# Shaping a minibinder against GemA

The target is the GemA protein from Oceanospirillales. The site lies mainly on helices near the start of its sequence, with contributions from neighbouring loops.

Target sequence: MTDTNKLKAQIHIAKQQLGMDDETYRAVLKSATGKTSSAQMGVVDLHKALQAFKDKGFKSRPPRKKTDQKKPAGPYGLLQKIKDQWRVMGEQKILRDSSDAALRSYVSRQTNGRFEAPEFLDNRNMIMVLESLKQWQLRELRERKWEDV

Starting binder, 65 residues: SLARLARYESGYRDAAESFETPRNFEEYIRYLKEGLRRQGYSEREIEEIARRLRALFREAMRRRQ

In silico complex, binder last:
């Protein structure tokens, strides 16, 4: 059914955007519908689940900025961007330690201990961490080898 | 990276198993791809996600036979 297929796609996109692991995702589904899998849901349950994700910050159609600036990637893309940014900064010698353990420590410090690893960040904090890394990189590169001149 | 993909793959396995026909599954994939584009995923990321979901769907269809 077309409506069901579209709603399931939106729910799975919501899981991706919000950076939820399976446990959290199923807890939200159970809280909203009493069911732990979208496979068991009819149209009414799927709407309830989608609304629950919207209440947690899911934007099914992010409102703009396609042309002005790069949209934040979904959680899969943002996590990869954080890891790529960390690796590049290590190659640039901005980081003395570019290990995964060092990245976990950075994420913990930037989030005041709320998240122990980048994989657990919600979307808001993934964006914040990525921007913090980019500003750090920009500052260091300007001190070394600027100038555009 | 493989561990992270495995985590997401587990979540998508339940979705892949909820479709009874290839036609319904491919319709879901079309909506998924469009939604991921709106979220800012690259075409490369989208195709990788779709490839893994299709593999899970084929596995689910085999088990029903």
């Amino acid at each position: 059914m077309t409506d069901t297929n579209k709603l399931k796609a939106q729910i799975h996109i919501a899981k991706q955007q919000l950076g939820m692991d399976d446990e959290t995702y199923r807890a939200v589904l159970k809280s909203a519908t009493g069911k732990t899998s979208s496979a068991q849901m009819g149209v009414v349950d799927l709407h309830k689940a989608l609304q629950a994700f919207k209440d947690k910050g899911f934007k099914s159609r992010p409102p703009r900025k396609k042309t002005d600036q790069k949209k934040p990637a979904g959680p899969y893309g943002l996590l990869q961007k954080i890891k790529d940014q960390w690796r590049v900064m290590g190659e640039q010698k901005i980081l003395r330690d570019s290990s995964d353990a060092a990245l976990r420590s950075y994420v913990s410090r930037q989030t005041n201990g709320r998240f122990e690893a980048p994989e657990f960040l919600d979307n808001r904090n993934m964006i914040m961490v990525l921007e913090s890394l980019k500003q750090w990189q920009l500052r260091e590169l300007r001190e070394r080898k600027w100038e555009d001149v | 990276s493989l561990a992270r993909l495995a985590r997401y793959e587990s979540g998508y396995r339940d979705a892949a198993e909820s479709f009874e026909t290839p036609r319904n599954f491919e319709e879901y994939i079309r909506y998924l791809k469009e939604g991921l584009r709106r979220q800012g995923y690259s075409e490369r990321e989208i195709e990788e996600i779709a490839r893994r979901l299709r593999a899970l769907f084929r596995e689910a269809m085999r088990r029903r036979q």

Every structure and binding effect described here is computed, and would take experiments to confirm. Replacements are always in the binder, and each variant is built on and compared with the current lead, the best design so far.

## The binding face of helices 1 and 2

Problem: Binder Gln39 rests against target Ile13 and Pro62, and hydrogen-bonds to Gln17 and the Lys59 backbone. What does Q39N do?

Solution: It is predicted to weaken binding, so the starting design stays. No reliable bound arrangement emerges. Asparagine keeps the amide but is one carbon shorter, probably too short for the same partners.

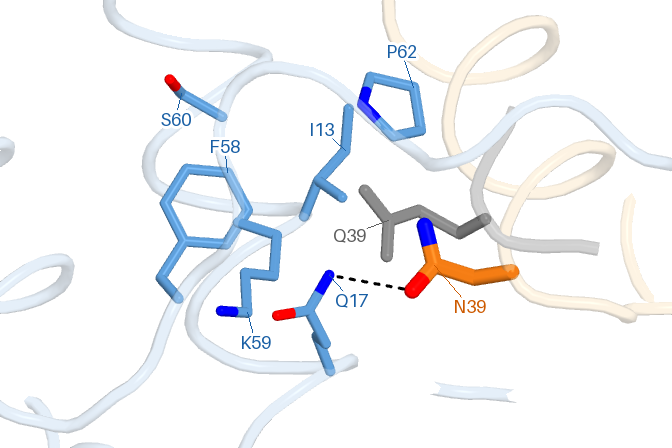
Q39N near target Ile13, Gln17, Lys59 and Pro62, with the old side chain gray, the new one orange and target residues blue. Only one of the repeated predictions is pictured each time, with dashes for its possible hydrogen bonds; the discussion ignores those that don't recur across predictions.

Problem: Binder Leu5 has no lasting contact, Ser18 touches target Ala39, and Leu32 meets target Ile13. How does L5F+S18L+L32A fare?

Solution: This variant is expected to hurt and is dropped. Its placement is uncertain. Alanine may leave a gap at position 32, or leucine may crowd position 18.

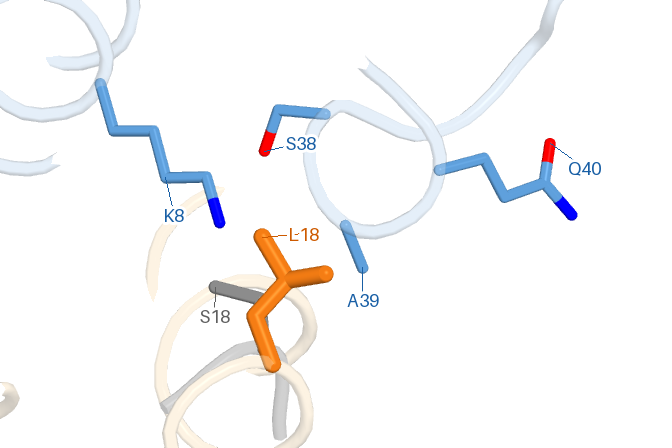
S18L overlaid on the earlier pose, near target Lys8, Ser38 and Ala39.

Problem: Binder Gly11, in helix 1, only grazes target Lys15 and Asp22. What follows from G11I?

Solution: G11I is predicted to boost binding and is carried forward. Isoleucine lies against target His12 and Lys15, while the binder shifts, parting its Ala15 from target His12 and its Gln39 from target Pro62. The added hydrocarbon probably fills space that glycine leaves empty.

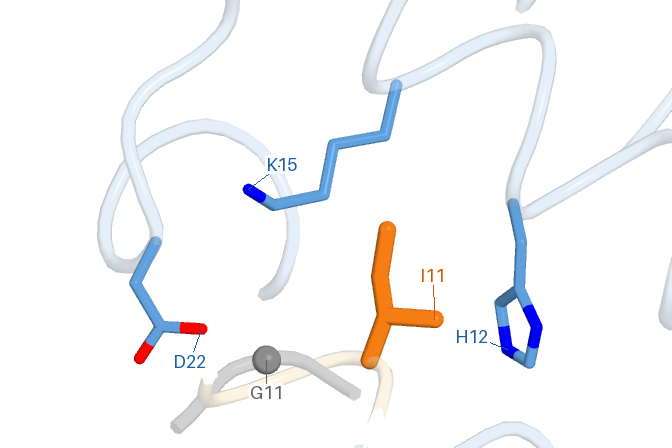
G11I beside target His12, Lys15 and Asp22.

Problem: Binder Asp14 forms a salt bridge with target Arg26 and a hydrogen bond with Ser37. Binder Arg38 skims the target's Ser60–Pro62 loop, and Gln39 contacts target Ile13 and Gln17. What about D14E+R38E+Q39R?

Solution: Together they are predicted to strengthen binding, and all three are kept. Binder Glu14 retains the salt bridge and hydrogen-bonds to target His12, Tyr25 and Ser38, while Glu38 meets target Pro62. Binder Arg39 adds contacts with target Phe58 and Pro62 and bonds to the Lys59 and Ser60 backbones, though binder Arg7 loses a backbone bond with target Lys15. Longer reach and less repulsion near target Arg61 may both contribute, but no replacement can be credited alone.

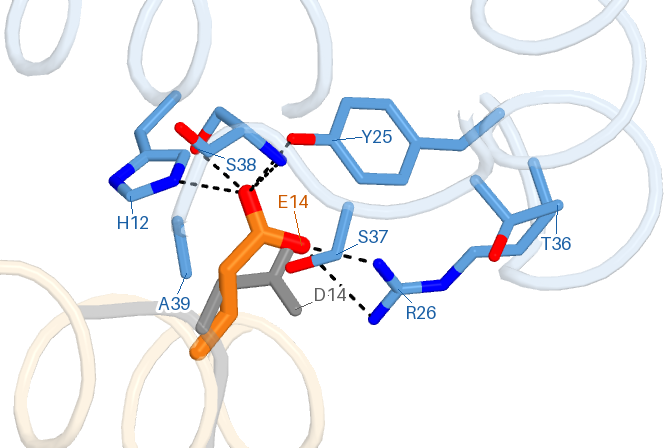
D14E among target His12, Tyr25, Arg26, Ser37 and Ser38.

## The start and middle of helix 2

Problem: Binder Asn24 touches and hydrogen-bonds to target Asn5. How does N24D compare?

Solution: The replacement is predicted to diminish binding and is not kept. Aspartate preserves the local contacts, but the binder shifts, separating its Glu38 from target Pro62 and breaking the bond from its Tyr41 to target Gln16. Why the added charge acts so far away is unclear.

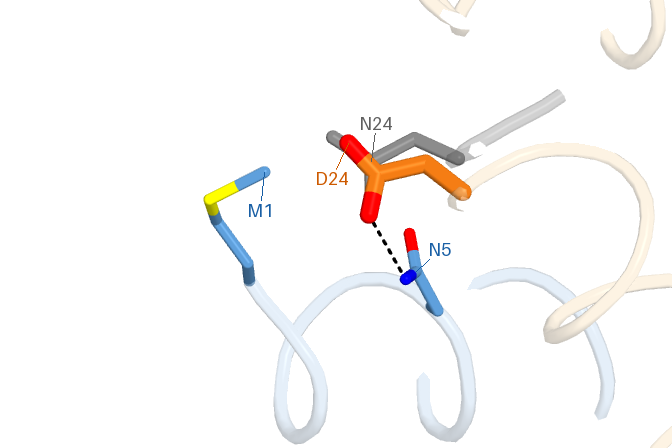
N24D beside target Met1 and Asn5.

Problem: Binder Leu32 sits against target Ile13. What happens with L32Y?

Solution: It is expected to help, and this variant becomes the current lead. Tyrosine covers target His12 and Ile13 and hydrogen-bonds to Gln16. As the pose adjusts, binder Glu14 settles against target His12 and binder Leu36 against target Ile13, while binder Ser18 leaves target Lys8. A broad ring with a polar tip seems suited to this mixed surface.

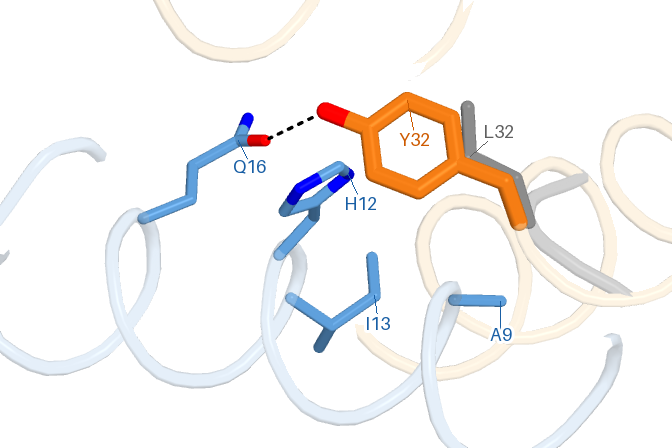
L32Y near target His12, Ile13 and Gln16, with the old binder overlaid on the new pose.

Problem: Binder Tyr28 lies across target Lys8, Ala9 and His12, hydrogen-bonding to the histidine. What is the effect of Y28F?

Solution: Y28F is predicted to weaken binding greatly and is discarded. The ring still meets target Lys8 and Ala9 but loses His12, and binder Leu36 leaves target Ile13. Since only the hydroxyl is removed, its hydrogen bond likely anchors this region.

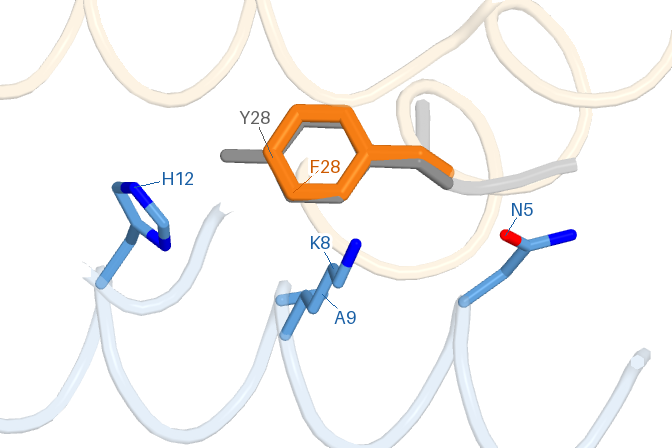
Y28F beside target Lys8, Ala9 and His12.

Problem: Binder Tyr12 and Lys33 lack persistent contacts, while Asn24 bonds to target Asn5. Where does Y12F+N24D+K33R lead?

Solution: The combination is expected to hurt badly, so the current lead stands. No dependable pose is found. Suspicion falls on N24D, given its earlier result.

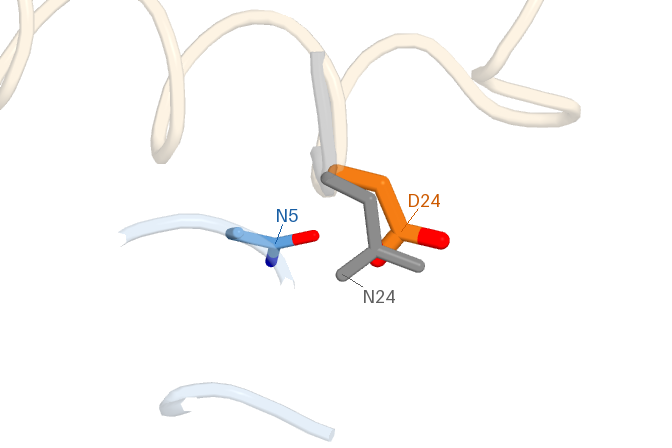
N24D overlaid on the earlier pose, beside target Asn5.

Problem: Binder Ile11 nestles against target His12, Lys15 and Tyr25. Binder Asn24 and Glu27 both bond to target Asn5, and the glutamate also touches target Thr2. What does I11N+N24M+E27T do?

Solution: It is predicted to diminish binding sharply and is set aside. The binder cannot be placed with confidence. A polar amide may suit position 11 poorly, and the other replacements may cost hydrogen bonds.

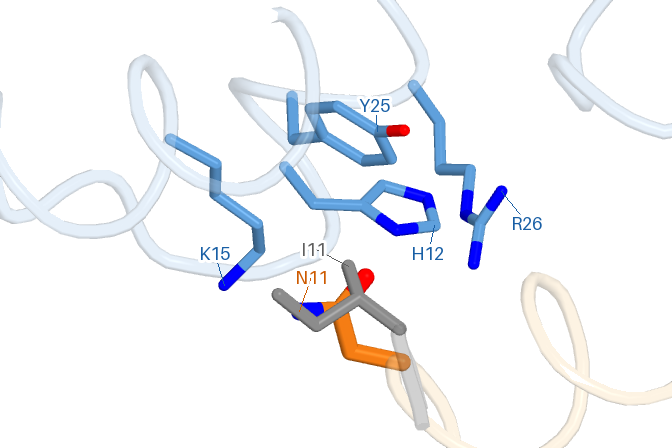
I11N overlaid on the earlier pose, near target His12, Lys15 and Tyr25.

## Helix 1 and the ends of the interface

Problem: Binder Tyr8 touches target Gln16, Glu14 bonds to target His12, Tyr25, Arg26 and Ser38, and Ala15 brushes target His12. How does Y8R+E14S+A15S fare?

Solution: This variant is predicted to weaken binding severely and is dropped. Binder Ser15 bonds to target His12, but Arg8 and Ser14 of the shifted binder find no steady partners, and its Ile11 and Phe19 lose contacts. Losing the glutamate's network is a plausible cause, though it is not tested separately.

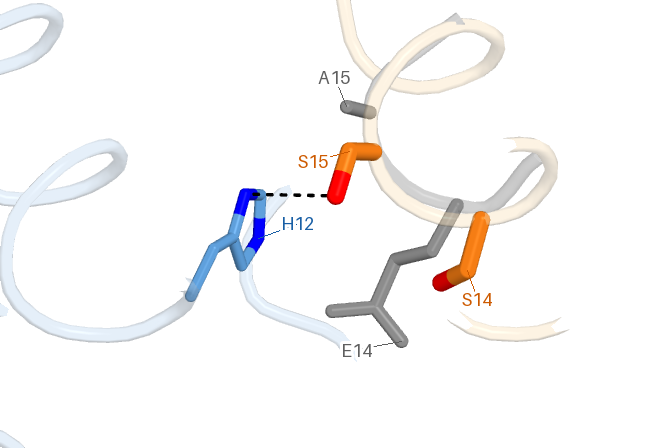
E14S+A15S near target His12, with the old binder overlaid on the new pose.

Problem: Binder Tyr8 meets target Gln16, Glu27 meets target Thr2 and Asn5, and Glu38 meets target Pro62. What comes of Y8F+E27Q+E38D?

Solution: The set is expected to hurt and is not adopted. Binder Phe8 and Gln27 preserve their predecessors' contacts, but the pose shifts and Asp38 hardly reaches target Pro62. The shorter acid may be responsible, although the lost hydroxyl or charge could matter too.

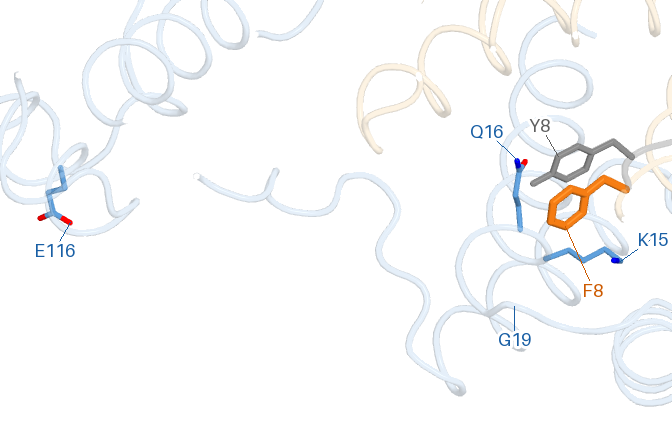
Y8F near target Lys15, Gln16 and Glu116.

Problem: Binder Ala3, early in helix 1, has no regular target partner. What does A3P change?

Solution: Predicted binding is about the same, and alanine stays. Proline also makes no lasting contact, while binder Asn24 gains some packing against target Asn5. A helix's first turn often tolerates proline, which may explain this.

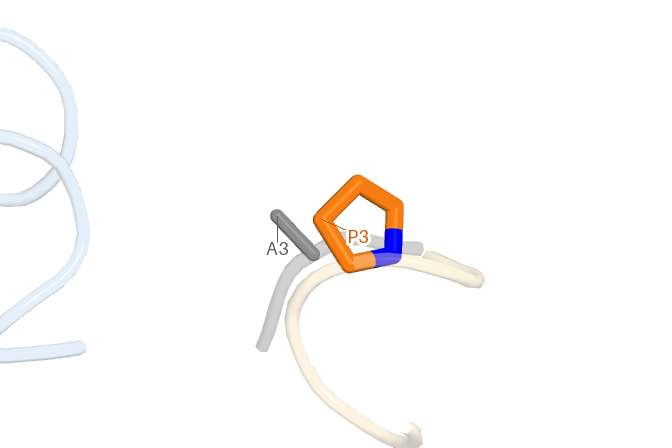
A3P, with no target residue close enough to draw.

Problem: Binder Asn24 bonds to target Asn5, and Glu45 in binder helix 3 has no steady partner. Binder Arg39 lies against target Ile13, Pro62 and Phe120, bonding to Gln17 and the Lys59 and Ser60 backbones. What about N24I+R39E+E45D?

Solution: It is predicted to diminish binding greatly and is rejected. Binder Glu39 holds only target Gln17, Ile24 scarcely meets target Asn5, and binder Asp45 stays unengaged. Binder Tyr31 gains contacts with target Thr2 and Asn5. Unlike arginine, a carboxylate cannot donate hydrogen bonds to backbone carbonyls, which probably explains part of the loss.

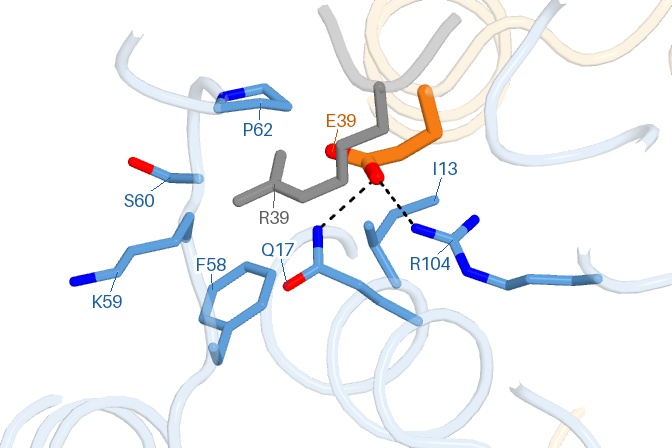
R39E among target Ile13, Gln17, Lys59, Ser60 and Pro62.

Problem: Binder Tyr12 makes no sustained target contact. How does Y12F behave alone?

Solution: Binding is expected to be essentially unchanged, so the current lead remains. Phenylalanine is likewise unengaged. At target Gln16, binder Tyr32 gains packing while binder Tyr41 loses its hydrogen bond, perhaps an even trade.

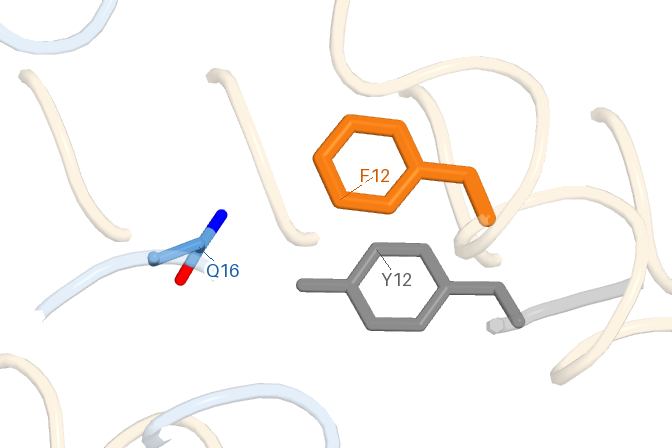
Y12F near target Gln16.

Problem: Binder Phe19, in a loop, touches target Asn5 and Lys8. Binder Leu36 meets target Ile13, and Arg39 reaches target Gln17 and the Lys59–Pro62 loop. What does F19L+L36I+R39D do?

Solution: The variant is predicted to weaken binding and is left behind. Binder Leu19 and Ile36 make only glancing contact, and Asp39 keeps just target Gln17. The binder shifts, its Asn24 and Tyr32 gaining packing as its Glu38 leaves target Pro62. Reduced reach at all three positions may be to blame.

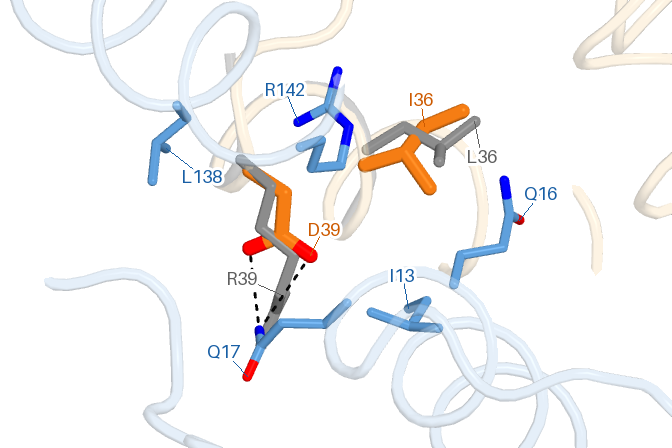
L36I+R39D near target Ile13, Gln16 and Gln17, with the old binder overlaid on the new pose.

## Helix 2 and the following loop

Problem: Binder Tyr28 spans target Lys8, Ala9 and His12. What results from Y28A?

Solution: Y28A is expected to hurt substantially, and tyrosine stays. No convincing complex forms in the prediction, presumably because alanine gives up both the ring's packing and the hydroxyl's bond.

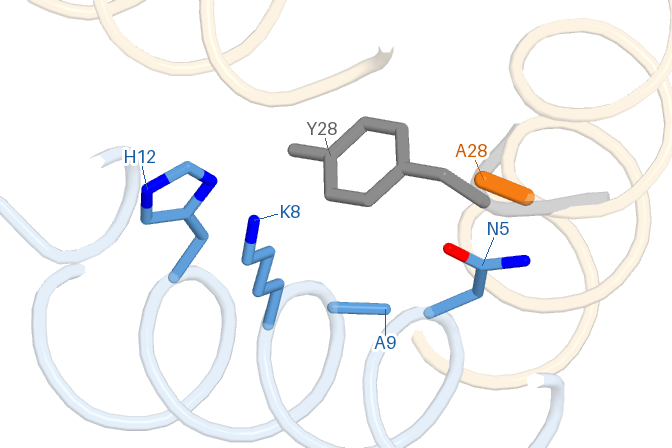
Y28A overlaid on the earlier pose, near target Lys8, Ala9 and His12.

Problem: Binder Tyr8 touches target Gln16, Tyr28 bonds to target His12, and Gly40 in the binder's loop has no steady contact. How does Y8E+Y28L+G40K compare?

Solution: It is predicted to diminish binding steeply and is dropped. The bound position is unresolved. Leucine lacks the hydroxyl, as do the other replacements at position 28, but the accompanying changes may add to the loss.

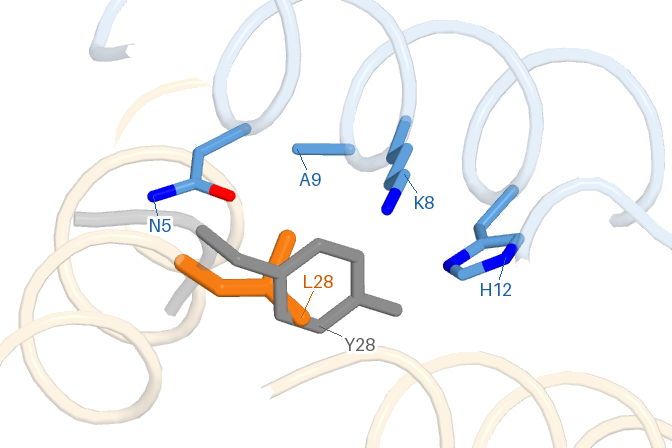
Y28L beside target Lys8, Ala9 and His12.

Problem: Binder Lys33 has no consistent target partner. What does K33R do alone?

Solution: It makes little difference to predicted binding and is not kept. Arginine preserves the charge and also stays unengaged. With Y12F similarly neutral, N24D looks like the main liability in Y12F+N24D+K33R, though the replacements may interact.

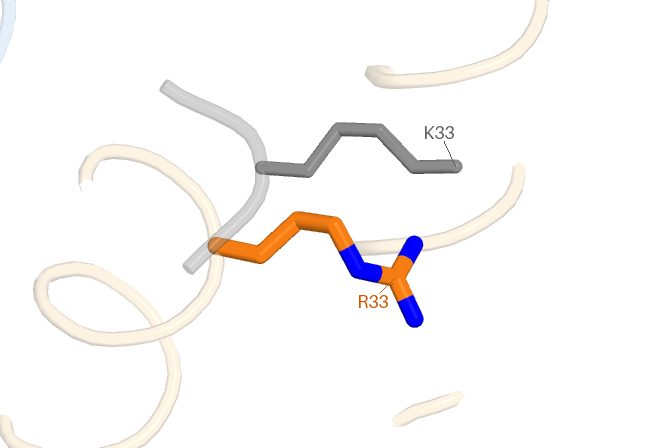
K33R, with no target residue near enough to show.

Problem: Binder Ile11 contacts target His12, Lys15 and Tyr25, Tyr32 covers target His12 and Ile13, and Tyr41 touches target Phe120. Both binder tyrosines bond to target Gln16. What follows from I11L+Y32K+Y41F?

Solution: The combination is predicted to weaken binding greatly and is discarded. No trustworthy pose emerges. Removing both hydroxyls that serve target Gln16 could contribute, as could altered packing at positions 11 and 32.

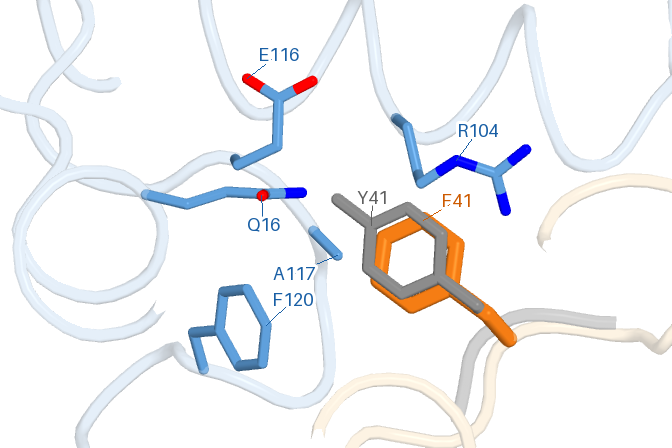
Y41F overlaid on the earlier pose, near target Gln16 and Phe120.

## The whole interface

The best design carries G11I+D14E+L32Y+R38E+Q39R and is predicted to bind far better than the start.

Final sequence: SLARLARYESIYREAAESFETPRNFEEYIRYYKEGLRERGYSEREIEEIARRLRALFREAMRRRQ

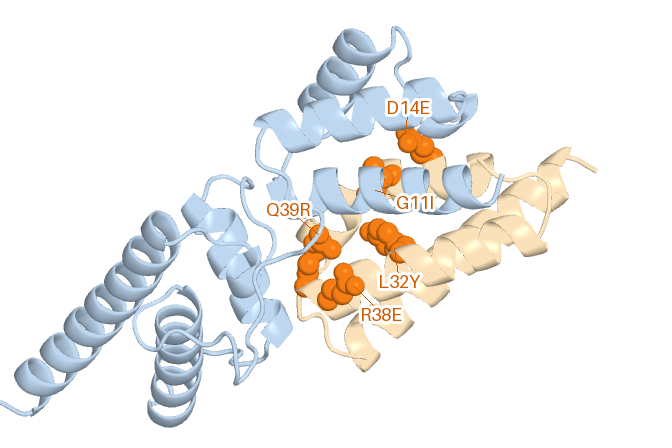
The final complex, with the target pale blue, the binder pale orange and side chains that differ from the start as orange spheres.

The predictions favor a binder that surrounds target His12. That means a hydrophobic side chain such as isoleucine at position 11, tyrosine with its hydroxyl at 28, and another tyrosine at 32 that also reaches target Ile13 and Gln16. Single replacements support each of these choices.

On either side, the predictions favor long, charged side chains: glutamate at 14 for target Tyr25, Arg26 and Ser38, glutamate at 38 beside target Pro62, and arginine at 39 for target Gln17 and the nearby loop backbone. That evidence comes mostly from combined replacements. Neutral asparagine is preferred to aspartate at 24, while positions 3, 12 and 33 tolerate the single replacements tried.

The predictions argue against removing the hydroxyl at 28 or shortening the side chain at 39. Less certainly, they also disfavor an acid at 39, a polar residue at 11, and smaller side chains at 14, 19, 32 or 38.